A nanobody against a DUF6795 protein from Thalassolituus

We began with a nanobody of 124 residues, resting mainly by its CDR3 loop on the strands and neighboring loops of its target, a DUF6795 domain-containing protein from Thalassolituus. The target sequence may be just one domain of that protein. All structures here were predicted, and all outcomes came from scoring their interfaces, not from measurement. Both chains are numbered sequentially, without an antibody numbering scheme.

The target sequence was: MFGFGNKSEERHVTSSPIEGRIFENGIPVSNARIVRKVRSNINQDWVLEEFKTDDNGYFNLPIKEEVYSLGLTQFVSATQIDIEINGQLVNFWYSNNSRGHLYSEFGGAALENLICELTNEEIIINGDGYGILTKCLWSNMPKTSDTTDN

The starting nanobody was: QVQLQESGGGLVQAGGSLRLSCAASGRGVSRLSIGWFRQAPGKEREFVATVTWSSGSTVYADFVKGRFTLSRDNAKNMVYLQMNSLKPEDTAVYYCGATPWSGVSNQEVGYHYWGQGTQVTVSS

In silico complex, binder last:
């Protein structure tokens, strides 16, 4: 067995906690199935987890972590979050976490007052070490959104 | 909604050349990195080349060995893969993918949008 005892295994956040409310055309999407799919370049099989919205469209997805010994390997995880509408899964969030730290895929902080509207056009939020595709808005969004200059 | 469409595949003799195109459409496509991957029958999809949105840098898989050149036309939202000195081993379906992630984009895991693929067949 090569190299054992010289490398620390470290916890990596593959998907940071996300909570918020989700709407379709301004109406809460109540009691609906949410599917979170997560994988990484170290463990490339999608891991699916199911959740449900409440009567008010509220959802709360907990932290997902994995323990890796990376050595020189770069880490990246992908999170895809879908909601079931009329028997079809509809994507409303996609993000990459390349640093494996809590909230690093969001630009460094928890998402505050997250509101997702399925009729929104998807927007791109990106910066150093992260990229997000989303139909959601939140009060502490990074200022480098596509509403700024290009 | 971002959409990707590949074109330019076909049948070519060993030693020949093809140029693949990836047309990207949708809001914000200029903020995406675009990469090429390929999949031969019975094999996993493998990285070929990518161009990052932030710097315009290109990264190539080791097997490319200078035979392929990736370029981007931002005015047309097109990415081109010029493939020269083709070998039978290059036979595969070629896919373009897109990601908002600006890091090292050679990892399939980081790509969200995908085209339908274009077949490249290299005869001996």
């Amino acid at each position: 067995m090569f190299g054992f005892g010289n490398k620390s295994e470290e916890r990596h956040v593959t998907s940071s906690p996300i909570e918020g409310r989700i709407f379709e055309n301004g109406i809460p999407v109540s009691n609906a199935r949410i599917v979170r799919k997560v994988r990484s370049n170290i463990n490339q099989d999608w891991v699916l987890e199911e959740f449900k919205t409440d009567d008010n469209g509220y959802f709360n997805l907990p932290i997902k972590e994995e323990v890796y010994s990376l050595g020189l390997t770069q880490f990246v995880s992908a999170t895809q979050i879908d909601i079931e509408i009329n028997g079809q899964l509809v994507n409303f969030w996609y993000s990459n976490n390349s640093r494996g730290h809590l909230y690093s895929e969001f630009g460094g902080a928890a998402l505050e007052n997250l509101i997702c509207e399925l009729t929104n056009e998807e927007i791109i939020i990106n910066g150093d070490g992260y990229g997000i595709l989303t139909k959601c808005l939140w009060s502490n969004m990074p200022k480098t959104s596509d509403t700024t200059d290009n | 909604q971002v959409q990707l469409q590949e074109s330019g595949g076909g049948l070519v003799q060993a030693g020949g050349s093809l140029r693949l195109s990836c047309a990207a459409s949708g809001r914000g496509v200029s903020r995406l990195s675009i990469g090429w991957f390929r999949q031969a029958p019975g094999k996993e999809r493998e990285f070929v080349a990518t161009v990052t949105w932030s710097s315009g840098s290109t990264v190539y898989a080791d097997f490319v060995k200078g035979r392929f050149t990736l370029s981007r036309d931002n005015a047309k939202n097109m990415v081109y893969l010029q493939m020269n000195s083709l070998k039978p081993e290059d036979t595969a379906v070629y896919y373009c993918g897109a990601t908002p992630w600006s890091g090292v984009s050679n990892q399939e895991v980081g790509y969200h949008y995908w085209g339908q693929g274009t077949q490249v067949t290299v005869s001996s």

The nanobody's CDR1 and CDR2 lay by the target's Ile124 and Asn126. Its CDR3 reached from Asn126, across Leu133, Tyr94 and Val76, to the stretch from Arg39 to Asn41, with the nanobody's Val109 covering that far end and its Tyr113 hydrogen-bonding to the target's Glu122. Each variant was made from the best design so far, the parent, and compared with it. Mutations always refer to the nanobody.

We start with G110D, in CDR3, where the glycine had made a backbone hydrogen bond to the target's Tyr94. The variant was far inferior by the score and was dropped. No reliable binding arrangement was predicted, so there were no new contacts to inspect. Plausibly, a carboxylate beside the target's Val76 and Tyr94 would lose water without finding a compensating charge.

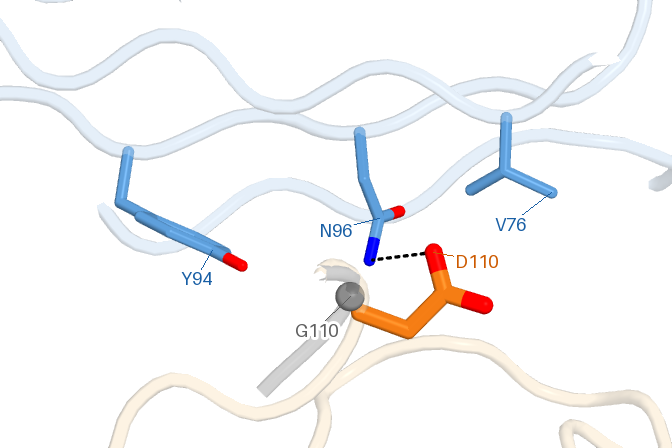
The G110D site with the target's Val76, Tyr94 and Asn96; in the close-ups, the old side chain is gray, the new one orange and target residues blue. Here and below, any dashes link polar atoms that lie close in one sampled model; the text follows the consensus of the predictions, so the two can differ.

G110Y+Y111E changed the same glycine along with its neighbor Tyr111, which only grazed the target's Tyr94. The calculation disfavored the pair, and the parent stayed. Tyr110 kept the backbone bond and leaned on the target's Val76, while Glu111 remained marginal. Elsewhere, the nanobody's Arg31 lost a hydrogen bond to Asn126, and its Gln107 came off Val76. The rigid ring may have crowded the loop, or the new charge may have been costly; the two could not be separated.

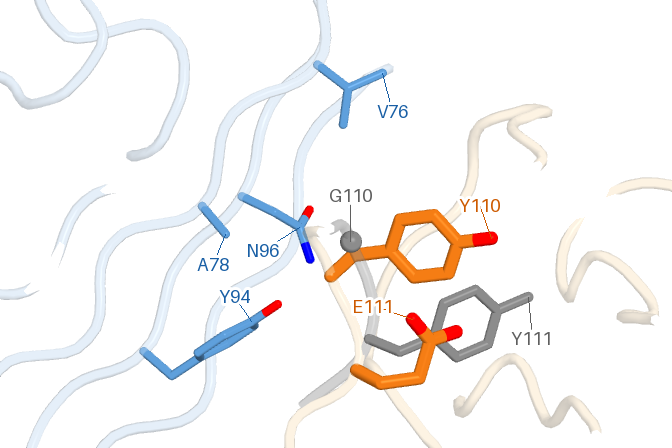
G110Y+Y111E, shown with the target's Val76, Ala78, Tyr94 and Asn96.

W101F replaced a CDR3 tryptophan that lay against the target's Val76, Asn96, Ser98 and Gly129. By the score it was about level with the parent, and it was not kept. Phenylalanine touched Ser98, Gly129 and Tyr130, and the nanobody's Arg31 lost its backbone bond to Asn126. The full indole ring was apparently dispensable.

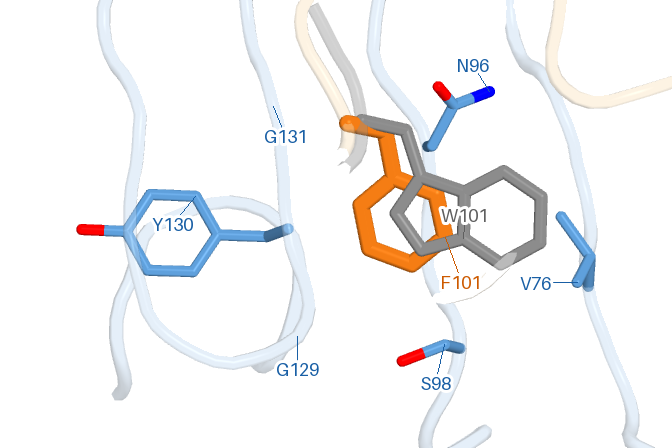
W101F beside the target's Val76, Asn96, Ser98 and Gly129 to Gly131.

In CDR1, L32K changed a leucine that rested on the target's Ile124. The calculation strongly disfavored it, and the leucine stayed. The complex could no longer be modelled with confidence. Leucine against isoleucine is a simple nonpolar match, and a charged amine probably could not take its place.

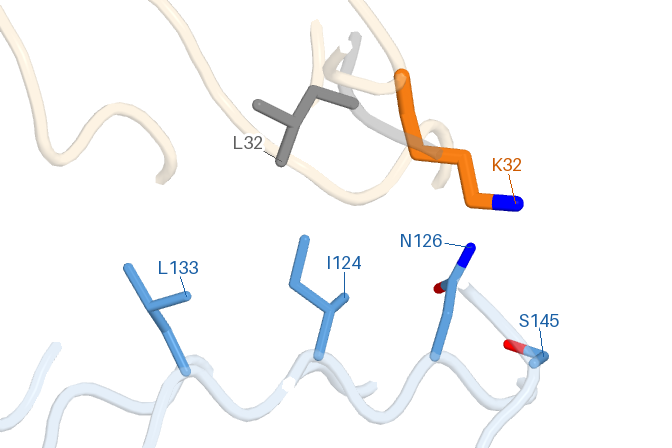
L32K with the target's Ile124, Asn126, Leu133 and Ser145.

Also in CDR1, R27Q altered an arginine that just brushed the target's Glu121 and Ile124. The calculation made no real distinction, so the parent remained. Glutamine was still only at the fringe of Glu121, and the nanobody's Pro100 picked up contact with Tyr94. The charge at this edge seemed to contribute little.

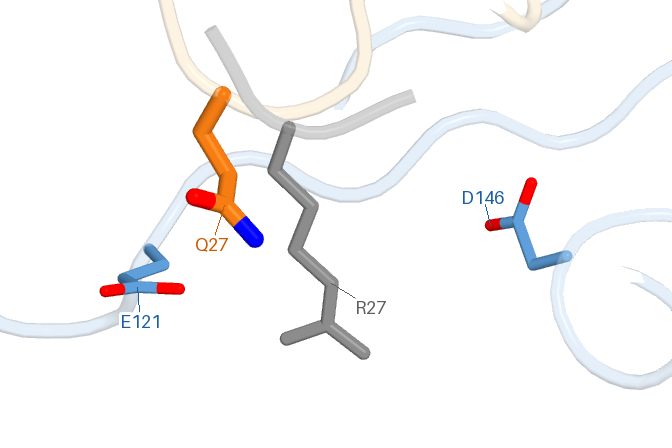
R27Q near the target's Glu121 and Asp146.

V109I+G110A enlarged adjacent CDR3 residues. Val109 had covered the target's Arg39, Ser40, Asn41, Val76 and Ser77, and both backbones had bonded to Tyr94. The variant was essentially tied by the score and was set aside. Ile109 and Ala110 reproduced those contacts. The nanobody's Arg31 exchanged its bond to the Thr144 backbone for a salt bridge with Asp146, and its Trp101 left Asn96. There seemed to be room for the extra carbons, but they reached nothing new.

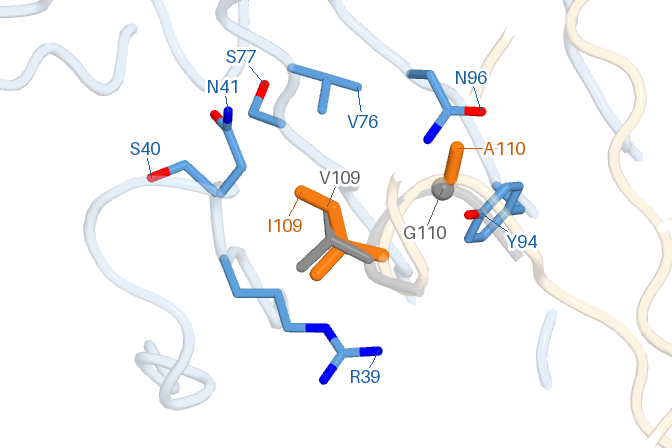
V109I+G110A with the target's Arg39 to Asn41, Val76, Ser77, Tyr94 and Asn96.

R27K returned to the arginine loosely adjoining the target's Glu121 and Ile124. It was neither favored nor disfavored, and was not carried forward. Lysine did settle against Glu121 and form a salt bridge. Exposed ion pairs compete with water, which may be why arginine, glutamine and lysine fared alike.

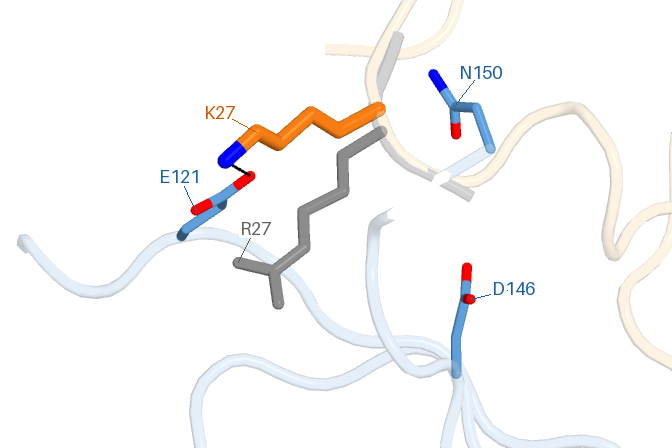
R27K with the target's Glu121, Asp146 and Asn150.

P100R changed a CDR3 proline that sat on the target's Gly131 and Leu133 and hydrogen-bonded through its backbone to Asn126. This variant was inferior by a wide margin and was discarded. The prediction found no dependable placement for it. A long, charged side chain probably suited this close, nonpolar seat poorly.

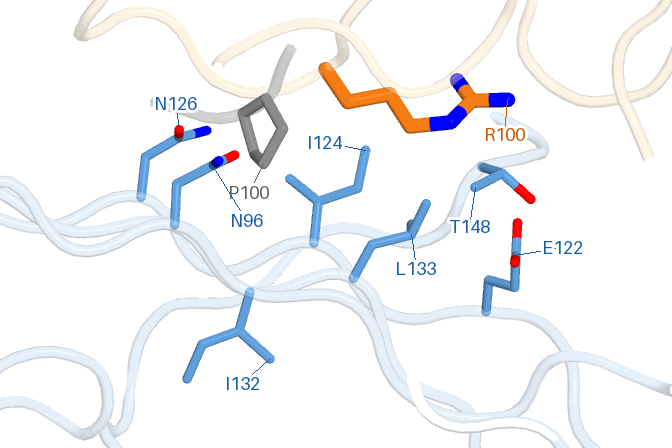
P100R among target residues including Ile124, Asn126, Ile132 and Leu133.

P100N put a small, neutral amide in place of that same proline on the target's Gly131 and Leu133. It too was heavily disfavored, leaving the parent unchanged. Again no trustworthy complex emerged, so size and charge alone could not explain both results. Proline likely supplied a nonpolar surface and a restrained backbone that neither replacement offered.

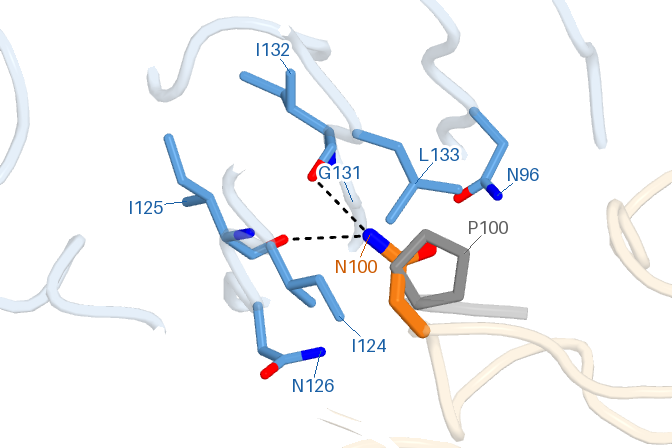
P100N among target residues including Asn126, Gly131, Ile132 and Leu133.

R31K+E108I combined mutations in CDR1 and CDR3. Arg31 had hydrogen-bonded to the target's Asn126 and to the backbone of Thr144, whereas Glu108 hardly reached Arg39. The score was about unchanged, and neither mutation was retained. Lys31 lost those bonds and rested on Ile124, while Ile108 skimmed Arg39 and Gln44. Either the bonds mattered less than they appeared to, or the two mutations offset each other.

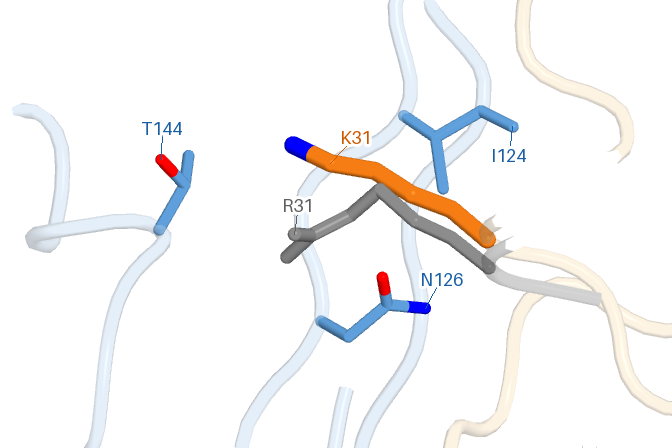
R31K with the target's Ile124, Asn126 and Thr144.

G110L revisited the glycine whose backbone bonded to the target's Tyr94. This variant was superior by the score and became the parent. Leucine kept that bond, added a backbone bond to Asn96, and nestled against Val76 and Asn96. The nanobody's Trp101 gave up Val76, its Arg27 moved against Glu121, and its Arg31 traded Thr144 for a salt bridge with Asp146. Leucine probably filled a space that alanine was too short to reach, without aspartate's charge or tyrosine's rigid bulk.

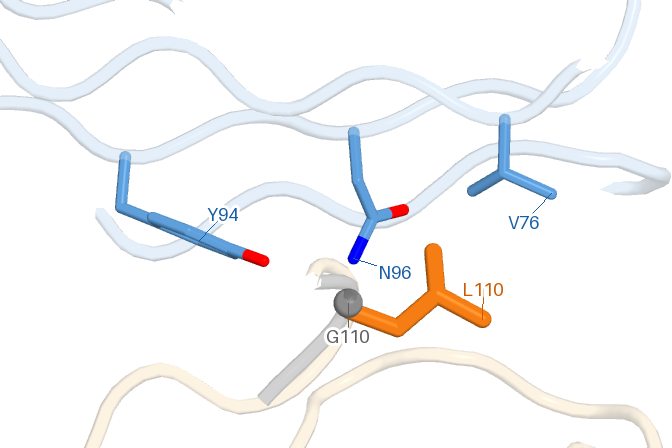
G110L with the target's Val76, Tyr94 and Asn96.

On this parent, W101M replaced a tryptophan that now touched the target's Asn96, Asn97, Ser98, Gly129 and Tyr130. The calculation favored it, and it was carried forward with Leu110. Methionine retained Asn96, Gly129 and Tyr130. The nanobody's Val109 shifted from Val76 toward Asn41 and Gln44, its Pro100 left Ile132, and its Leu110 lost the backbone bond to Asn96. These contacts did not obviously explain the gain. A flexible nonpolar chain may have fitted beside Leu110 more easily than a ring, though phenylalanine had been tried only in the earlier parent.

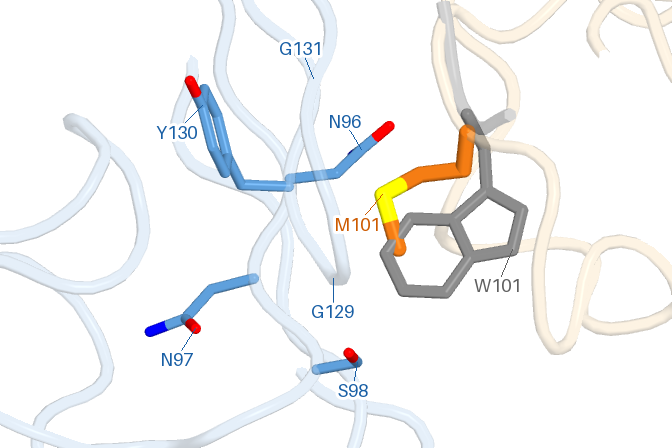
W101M with the target's Asn96 to Ser98 and Gly129 to Gly131.

S54R+H112R introduced arginines in CDR2 and CDR3. Ser54 had no consistent contact, while His112 lay on the target's Gln80, Tyr94 and Leu133 and hydrogen-bonded to Asn91. The pair proved superior by the score, and both joined the parent. Arg54 only skirted Gly127 and Asp128, Arg112 kept just Tyr94 and Leu133, and the nanobody's Val109 lost its backbone bond to Tyr94. The contacts left this gain unexplained. Added positive charge may have complemented an acidic target, but neither mutation could be credited alone.

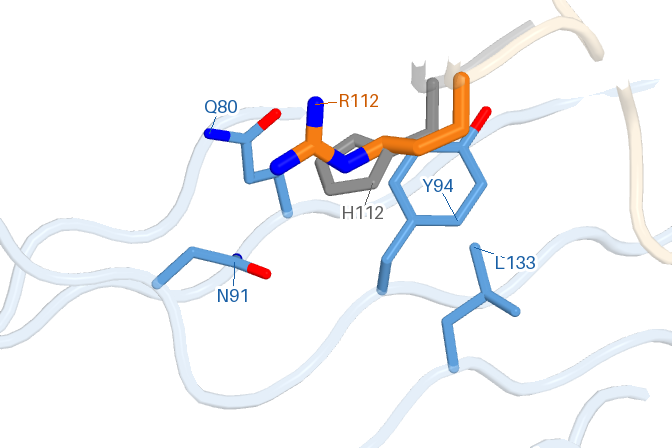
H112R with the target's Gln80, Asn91, Tyr94 and Leu133.

R31I changed the CDR1 arginine that by now rested on the target's Ile124 and Asp146 and hydrogen-bonded to Asn126. The calculation disfavored the variant, so arginine stayed. Isoleucine touched only Ile124. Lysine had also lost the Asn126 bonds, yet without a net penalty, so a long, positive side chain near Asp146 may have mattered more than the bonds themselves. That inference was tentative, since lysine came with another mutation and in an earlier parent.

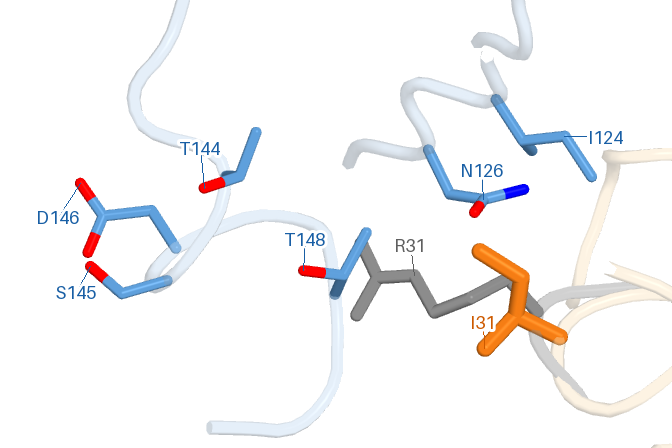
R31I with target residues including Ile124, Asn126 and Asp146.

In M101D+L110P, the outgoing methionine had lain on the target's Asn96, Gly129 and Tyr130, and the leucine on Val76 and Asn96, with its backbone bonded to Tyr94. The result was inferior by the score, and the parent stood. The nanobody shifted on the target. Asp101 made only a backbone bond to Asn126, while Pro110 kept the Tyr94 bond and met Trp46, Ala78 and Tyr94. The nanobody's Arg31 gained contacts with Asn126 and Ser145, but its Thr99 lost a bond to Asn96, its Pro100 lost the bond to Asn126, and its Val104 left Gln74. Giving up the nonpolar cover around Asn96 probably hurt, though either mutation could have been responsible.

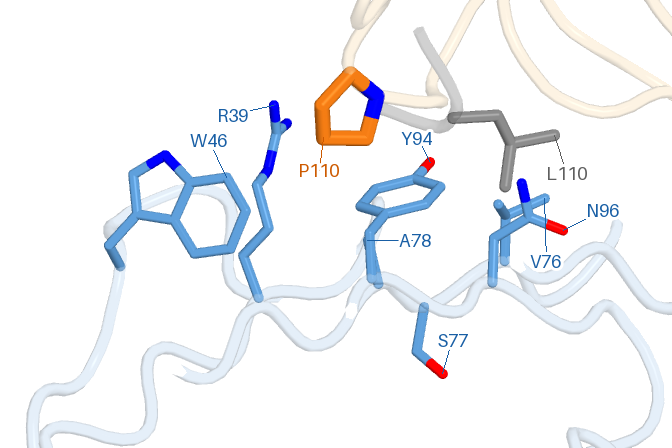
L110P with target residues including Trp46, Val76, Ala78, Tyr94 and Asn96.

The best design overall therefore carried S54R+W101M+G110L+H112R. It was far superior to the start by the score, and its interface was predicted with confidence.

Its sequence was: QVQLQESGGGLVQAGGSLRLSCAASGRGVSRLSIGWFRQAPGKEREFVATVTWRSGSTVYADFVKGRFTLSRDNAKNMVYLQMNSLKPEDTAVYYCGATPMSGVSNQEVLYRYWGQGTQVTVSS

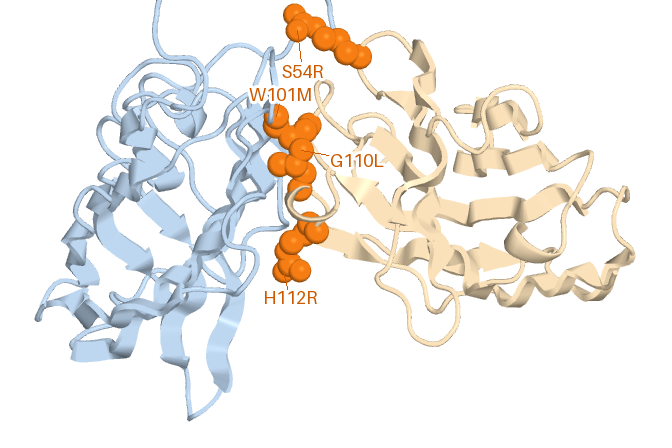
The whole final complex, with the target pale blue, the nanobody pale orange and side chains that differ from the start as orange spheres.

So what did this target want? The predictions favored a largely nonpolar interface framed by hydrogen bonds to its Asn126, Asn96 and Tyr94. On the nanobody, they favored proline at 100 over the target's Gly131 and Leu133, leucine at 32 against Ile124, leucine at 110 against Val76 and Asn96, and a flexible methionine at 101 beside Gly129 and Tyr130. Position 109 accommodated valine or isoleucine, and Tyr113 remained by Glu122 and Leu133, though it was never varied. Around the rim, the predictions favored a long, basic residue at 31 and arginines at 54 and 112 as a pair, while position 27 made little difference. The things to avoid, by these calculations, were charge at 32 or 110, polar replacements for Pro100, isoleucine at 31, and the combinations G110Y+Y111E and M101D+L110P.